User: The target is the Bet v I/Major latex protein domain-containing protein from Asparagus officinalis.

Target sequence: MKGNVSQDVDMEATADEAWGVFGTLRVVELICKVLSGAVSRAEVDGDGGVGTVISFVFASAFKEKIVALDNEKRIKEVEVIQGGLLDLGFKSHRVRFEIMEKNQSHSIIKSTIEYEIDDEHAEKASVVDDNNIGRLATLVEGVAKCHLEEKANAVKC

Starting minibinder: MRFKRLFLESGLSKEFGLLKEFVKSINDKEEEILDEIYEEARSEGKSEEEAIKIAASKFPFIFIF

Folding the sequences together gives this model.
């Protein structure tokens, strides 16, 4: 079976500024700060464009690949190629980020989890649908907050 | 036996801010999955701490960016 689920996060930044975080390798740097303790570093193979592979360093390997990047529409798709939901019997796991303007000072970050799982394991889909979209939204909020805090500190200098 | 308690009582949870909150939020079905991952790692000879890390890293707390 296939599934998808989405959640929106408001960020106090223009769509272009939000895209400068979520559409570039800047997000990788910030996620390591948000998850410090659990993730000590990330290994990046690529320049942040399509085909870039990001490996998060942990007890077991988690690798993801940027499979689509549209700078005009501010849409990025990333596919898990090792670890995560694939270790739970999922056949595929992708996330799509879409950055939309809300007003002059705010943007919306829409996160969508798309997955495919064999019908014999379909009961595990509730792990994604019920809870993980909310946790992804919390991580997105954390990245946005970390960016804005760093921006505020740099201005004070 | 229950993963939530094992993680929160371990030294690991002291270092894991946001991940700690995610573990606190797991429901019974999610905890059953994590318990199975933990017990399999222990049966393979992994230490308690290592098994906790393995289970936490396989559960989809850490997302794609």
């Amino acid at each position: 079976m296939k599934g998808n689920v989405s959640q929106d996060v408001d960020m106090e930044a223009t769509a272009d500024e939000a895209w400068g975080v979520f559409g570039t390798l800047r997000v990788v740097e910030l996620i390591c700060k948000v998850l410090s303790g659990a993730v000590s570093r990330a290994e990046v193979d690529g320049d942040g464009g399509v085909g870039t592979v990001i490996s998060f360093v942990f007890a077991s390997a988690f690798k993801e690949k940027i499979v689509a990047l549209d700078n005009e529409k501010r849409i990025k798709e990333v596919e898990v190629i090792q670890g995560g939901l694939l270790d739970l019997g999922f056949k595929s796991h992708r996330v799509r980020f879409e950055i939309m303007e809300k007003n002059q000072s705010h943007s919306i970050i829409k996160s969508t989890i798309e997955y495919e799982i064999d019908d014999e394991h379909a009961e595990k889909a509730s792990v994604v649908d019920d809870n993980n979209i909310g946790r992804l939204a919390t991580l997105v909020e954390g990245v946005a907050k970390c960016h804005l805090e760093e921006k505020a500190n740099a201005v004070k200098c | 036996m229950r993963f939530k308690r094992l993680f929160l009582e371990s030294g690991l949870s002291k270092e894991f801010g946001l991940l700690k909150e995610f573990v606190k939020s797991i429901n019974d079905k999610e905890e059953e999955i994590l318990d199975e991952i933990y017990e399999e790692a222990r049966s393979e000879g992994k230490s308690e701490e290592e098994a906790i890390k393995i289970a936490a890293s396989k559960f989809p707390f850490i997302f794609i960016f």

Reply: All structures and binding changes here are predictions, not measurements.

User: Say we put isoleucine in place of the binder's Lys29. Gain, loss, or no real change in binding?

Reply: No real change is predicted, so the starting sequence remains the working design. Either side chain only grazes the target's Glu123 and Ser126, and new contacts elsewhere bring no clear benefit.

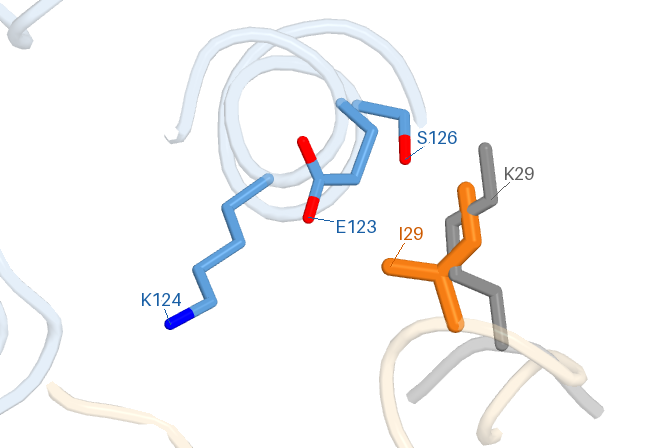
Isoleucine (orange) in place of Lys29 (gray), with target Glu123, Lys124 and Ser126 (blue). Each close-up shows one of several predicted models, with close polar atoms joined by dashes; the description keeps to bonds found in a majority of the models.

User: Give a verdict on valine in place of Phe65: tighter, looser, or the same?

Reply: About the same, as modelled, so Phe65 stays. Its ring sits among hydrophobic target residues, including Val27, Phe97 and Leu139, while its backbone hydrogen-bonds to target Glu64. Valine instead meets target Phe62 and bonds through its backbone to His93, which may compensate.

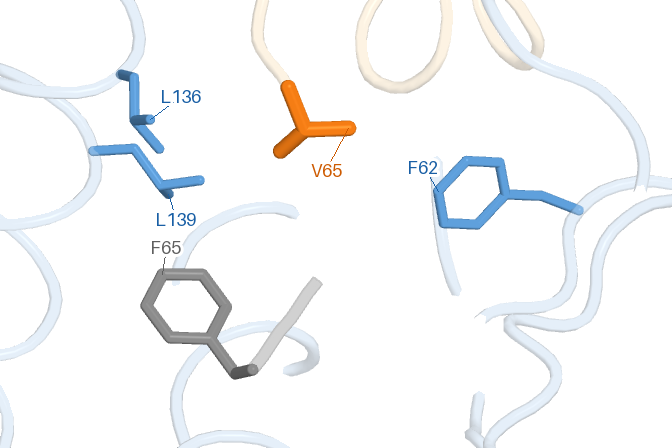
Valine in place of Phe65, old binder overlaid on the new pose, with target Phe62, Leu136 and Leu139.

User: Is binding better with glutamate in place of Phe63, or not?

Reply: No, it's predicted to be worse, and Phe63 is kept. The ring lies against the target's Arg135, Leu136 and Leu139, whereas the variant has no reliable pose. A charge probably suits those leucines poorly.

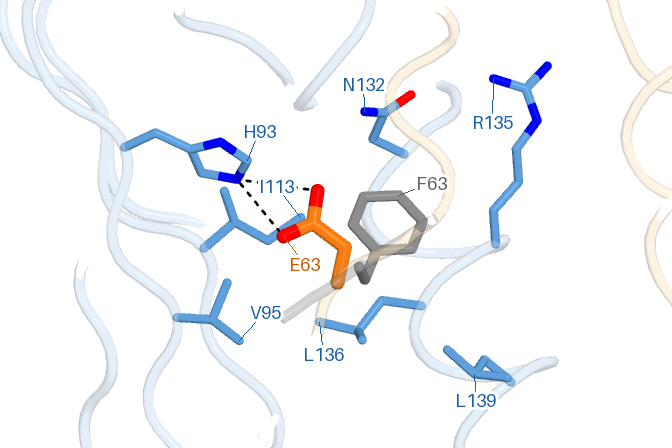
Glutamate in place of Phe63, with target residues including Arg135, Leu136 and Leu139.

User: Say we put isoleucine in place of Pro60. Gain, loss, or no real change?

Reply: A predicted gain, and this becomes the working design. Proline, in the binder's fourth helix, hardly reaches target Asn132; isoleucine rests against target Phe58. Binder Ser57 and Lys58 also add contacts around target Ser60. More hydrophobic surface and a backbone freed from proline's ring could both help.

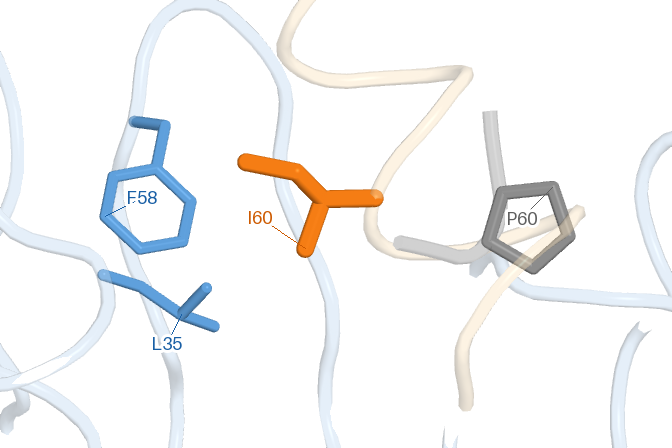
Isoleucine in place of Pro60, old binder overlaid on the new pose, with target Leu35 and Phe58.

User: Your verdict on threonine in place of Ile62: tighter, looser, or the same?

Reply: Tighter, by prediction, so it is carried forward. Isoleucine contacts the target's Gly84, Asp87 and Leu88, with a backbone hydrogen bond to Asn132. Threonine keeps that bond, nestles against target Leu85 and Leu88, and adds a side-chain bond to Asn132. Its hydroxyl seems to suit this partly polar spot.

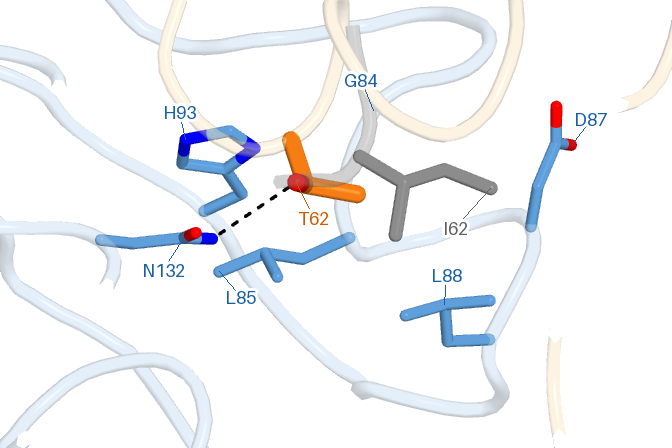
Threonine in place of Ile62, with target residues including Leu85, Leu88 and Asn132.

User: Does histidine in place of Leu19 improve binding, or not?

Reply: No, predicted binding is far worse, so Leu19 stays. This second-helix leucine only brushes the target's Ala38 and Phe58, and the variant cannot be placed with confidence. Such light contacts don't explain the drop; leucine may support the binder's own fold.

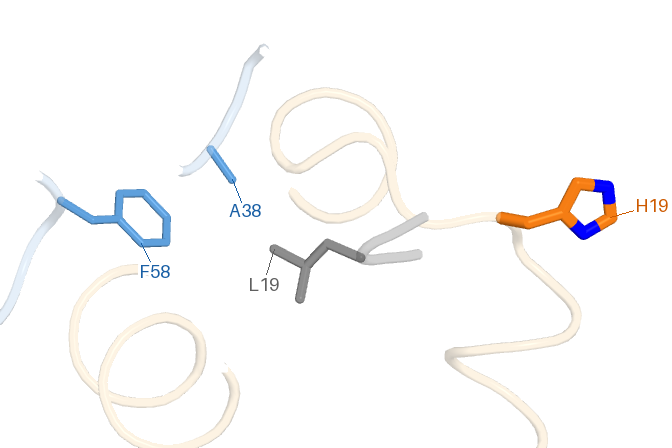
Histidine in place of Leu19, overlaid on the earlier pose, with target Ala38 and Phe58.

User: Suppose glutamine goes in place of Phe61. Gain, loss, or no real change?

Reply: No real change is expected, and Phe61 remains. The ring touches the target's Val39, Phe56, Ala61 and Phe62. Glutamine lies against target Phe58 and Phe62 and hydrogen-bonds to the backbone of Ser60 and Gly84, apparently an even trade of packing for polar bonds.

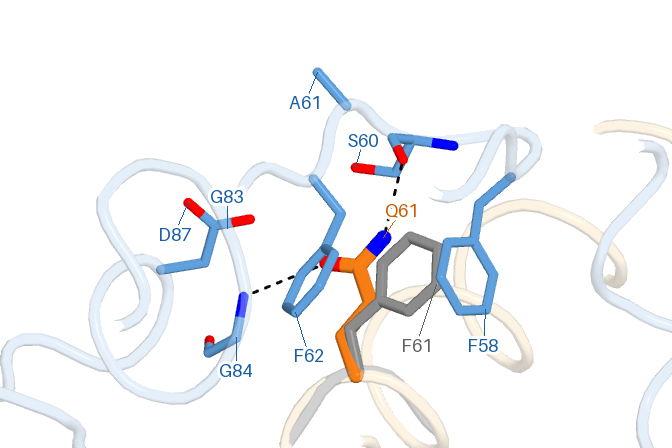
Glutamine in place of Phe61, with target residues including Phe58, Ser60, Phe62 and Gly84.

User: Tighter, looser, or the same with leucine in place of Ile64?

Reply: Much the same, as computed, so Ile64 stays. In the working design, this loop residue sits against the target's Ile31, Leu35, Val39, Phe56 and Phe62. Leucine retains the aromatic partners, which may be enough.

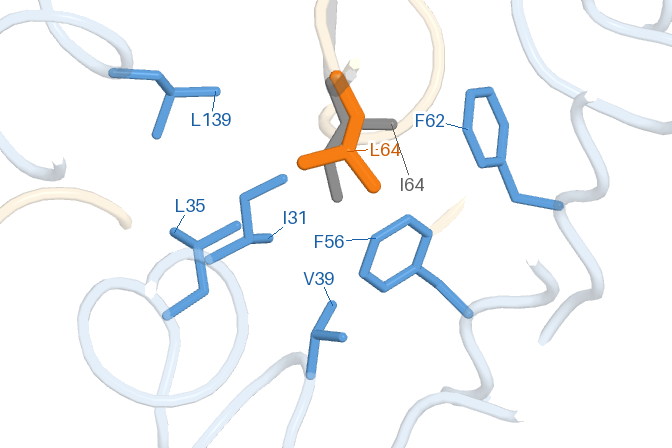
Leucine in place of Ile64, with target residues including Ile31, Leu35, Phe56 and Phe62.

User: Is binding better with valine in place of Phe16?

Reply: Not better; the prediction is about level, and valine is not adopted. In this binder loop, it keeps the target's Gly37 and Ala38 but loses Phe58. Binder Leu19 picks up that contact, perhaps covering for the missing ring.

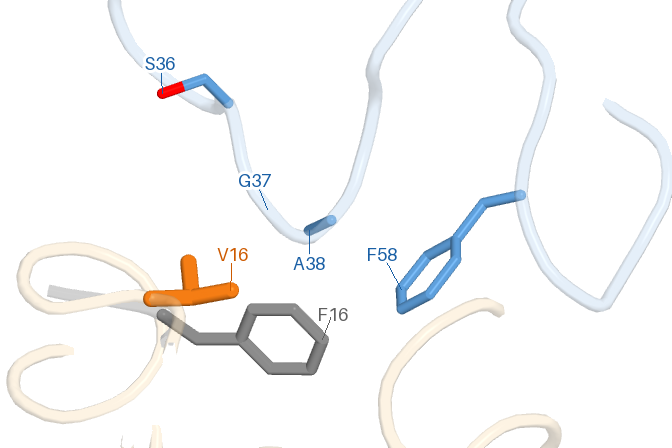
Valine in place of Phe16, with target Ser36, Gly37, Ala38 and Phe58.

User: Say we put leucine in place of the binder's Phe22. Gain, loss, or no real change?

Reply: A large predicted loss, so phenylalanine stays. From the second helix, its ring spans the target's Arg135, Thr138 and Leu139. Leucine misses Leu139, and binder Phe16 and Glu30 lose contacts too. Hydrophobic character alone seems insufficient here.

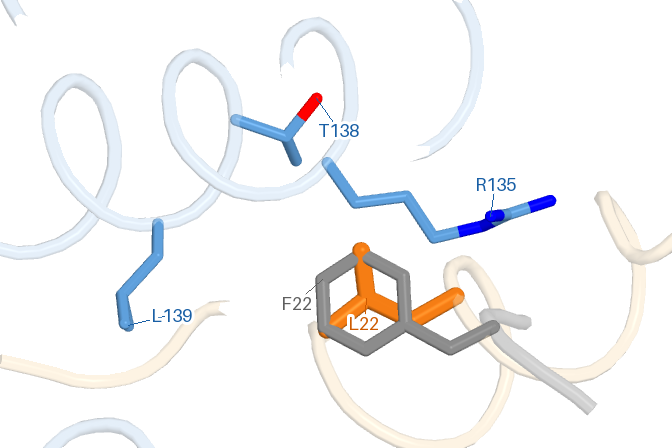
Leucine in place of binder Phe22, with target Arg135, Thr138 and Leu139.

User: Give a verdict on methionine in place of Ile64: tighter, looser, or the same?

Reply: About the same in the prediction, leaving the working design unchanged. Methionine keeps most of isoleucine's partners, exchanging target Val39 for Leu139. This pocket appears to accept differently shaped hydrophobic side chains of similar size.

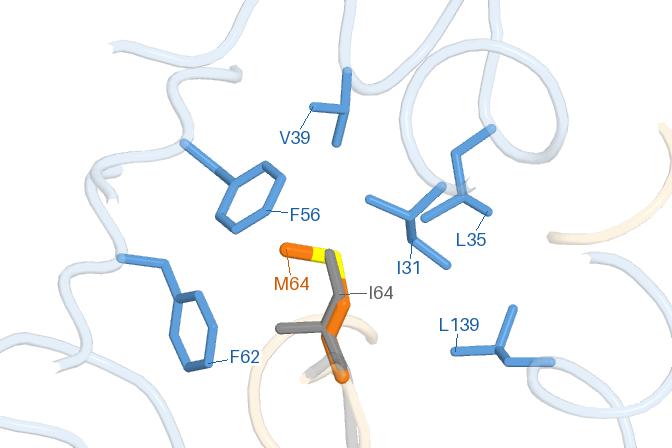
Methionine in place of Ile64, with target residues including Val39, Phe56, Phe62 and Leu139.

User: Is binding better with alanine in place of Ile64, or not?

Reply: No, it's computed to be much worse, and Ile64 is retained. Alanine leaves the pocket around the target's Ile31, Leu35 and Phe56 for Val78 and Val95, and binder Phe65 forms new backbone hydrogen bonds. A methyl group is probably too small to hold the tail in position.

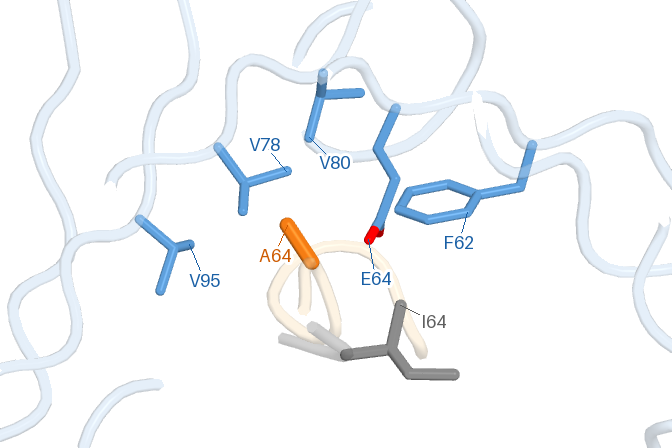
Alanine in place of Ile64, old binder overlaid on the new pose, with target residues including Phe62, Val78 and Val95.

User: Suppose glutamate goes in place of the binder's Phe22. Gain, loss, or no real change?

Reply: A loss, as modelled, so the ring stays. Glutamate only skims the target's Arg135 and Thr138 and loses Leu139. Any attraction to the arginine seems unable to replace the ring's broad packing. The contacts don't explain why leucine fares worse still.

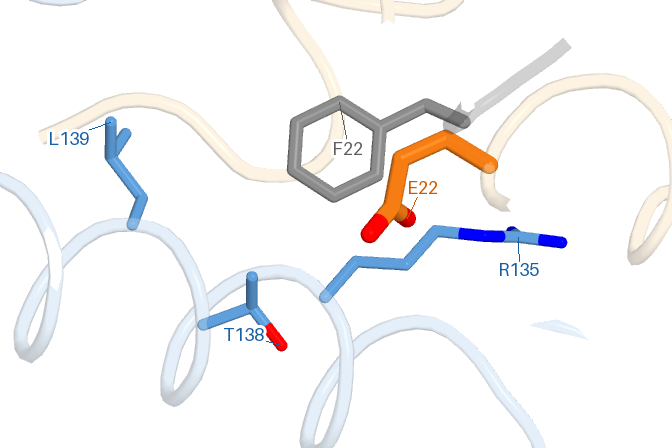
Glutamate in place of binder Phe22, with target Arg135, Thr138 and Leu139.

User: Take glutamine in place of Phe61 together with leucine in place of Ile64. Tighter, looser, or the same?

Reply: Predicted binding is about the same, as with each alone, and neither is kept. Glutamine again trades some packing for backbone bonds to the target's Ser60 and Gly84. Leucine gives up the aliphatic partners and meets target Phe56, Phe58 and Phe62.

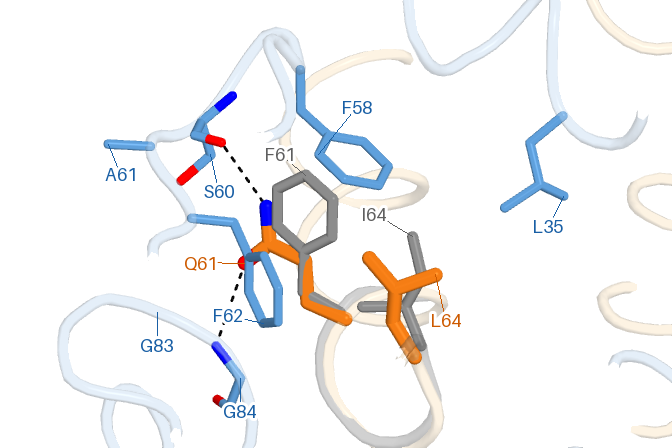
Glutamine in place of Phe61 and leucine in place of Ile64, with target residues including Phe58, Ser60, Phe62 and Gly84.

User: Is binding better with lysine in place of Phe16 plus leucine in place of Lys29?

Reply: Better, yes, by prediction, and both join the working design. Lysine gives up the ring's packing and only grazes target Gly37. Leucine lightly touches target Glu123, Lys124, Ser126 and Val127, where Lys29 just brushes Glu123. Elsewhere, binder Ile33 gains target Lys124, and binder Ile60 regains target Phe58. The binder may settle better overall, but neither mutation appears alone, so neither can take the credit.

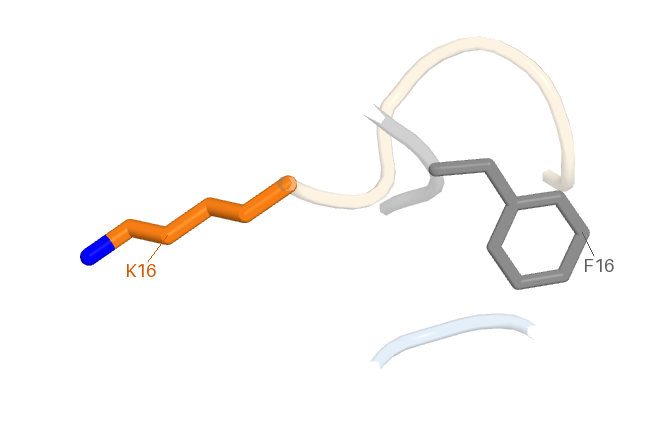
Lysine in place of Phe16, old binder overlaid on the new pose, with no target residue near enough to draw.

User: Say we put lysine in place of Ile26. Gain, loss, or no real change?

Reply: A large loss is predicted, so Ile26 stays. This loop position hardly meets the target, skimming Arg135 before and Asn131 after. However, binder Ser25 loses its hydrogen bonds to target Arg135, and binder Phe22 loses target Leu139. Isoleucine may hold these neighbours in position.

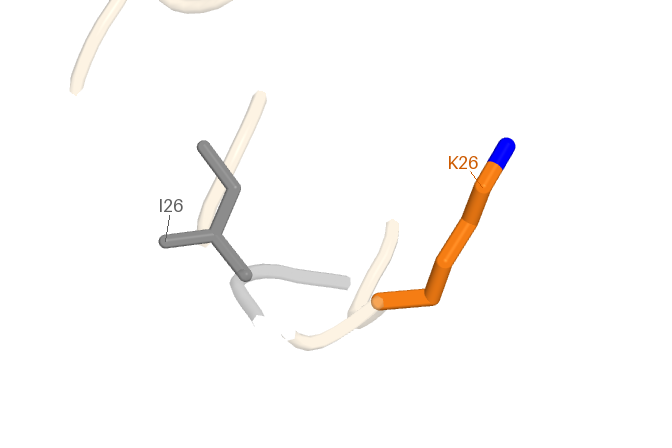
Lysine in place of Ile26, old binder overlaid on the new pose, with no target residue near enough to draw.

User: Your verdict on aspartate in place of Asn27: tighter, looser, or the same?

Reply: Roughly the same, as computed, and Asn27 remains. A glancing contact between this loop and target Asn131 becomes a hydrogen bond, which perhaps only replaces one with water.

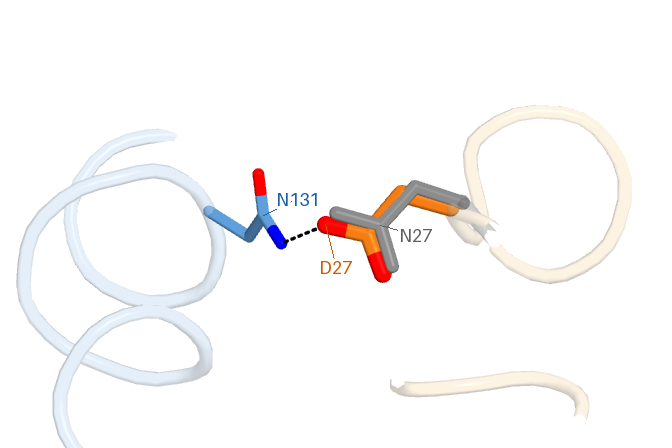
Aspartate in place of Asn27, with target Asn131.

User: Is binding better with asparagine in place of Glu50, or not?

Reply: Not better; it's predicted to be about unchanged, so Glu50 stays. This fourth-helix glutamate scarcely reaches target Ala59, and asparagine makes no lasting contact, suggesting a peripheral position.

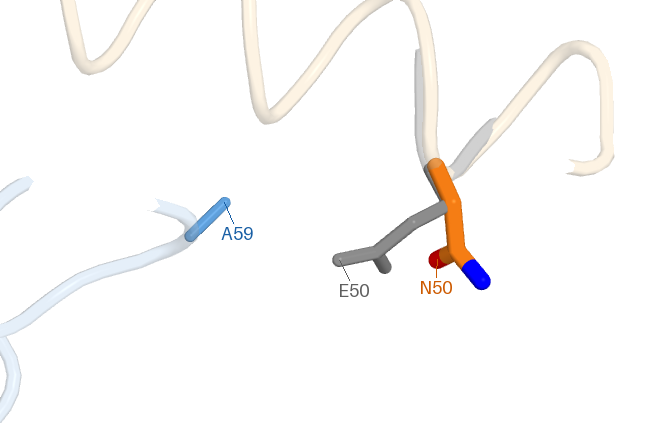
Asparagine in place of Glu50, with target Ala59.

User: Which design is best overall?

Reply: The one carrying Lys16, Leu29, Ile60 and Thr62, which is predicted to bind far better than the start.

Final sequence: MRFKRLFLESGLSKEKGLLKEFVKSINDLEEEILDEIYEEARSEGKSEEEAIKIAASKFIFTFIF

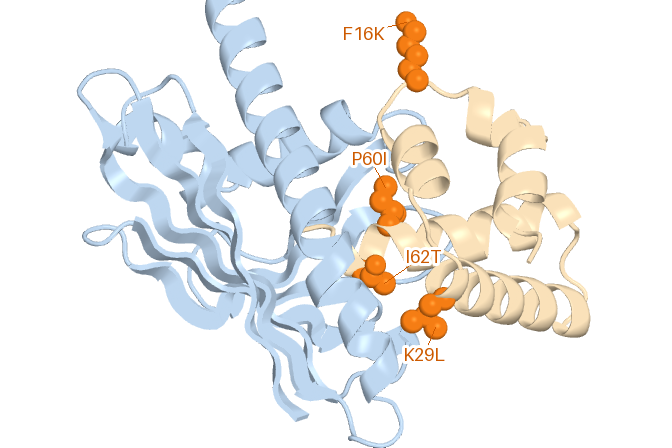
The final complex, with the target pale blue, the binder pale orange and side chains that differ from the start as orange spheres.

User: What does this target want from a binder?

Reply: The predictions favor a largely hydrophobic end to the binder. Ile60 meets the target's Leu35 and Phe58, and binder Phe63 lies against target Arg135 and Leu139. Position 64 needs hydrophobic bulk beside target Phe56 and Phe62, whether isoleucine, leucine or methionine. Binder Phe61 and Phe65 also pack extensively, though glutamine and valine, respectively, do about as well. On the second helix, phenylalanine is favored at position 22, across target Arg135, Thr138 and Leu139.

Polar contacts complete the modelled interface. Binder Thr62 offers a hydroxyl to target Asn132, while binder Ser25 hydrogen-bonds to target Arg135 and binder Glu30 forms a salt bridge with it, though no variant tests those last two positions.

The predictions disfavor glutamate at binder positions 22 and 63, leucine at 22 and alanine at 64. They also argue against histidine at 19 and lysine at 26, where the original hydrophobic residues seem to matter despite hardly touching the target.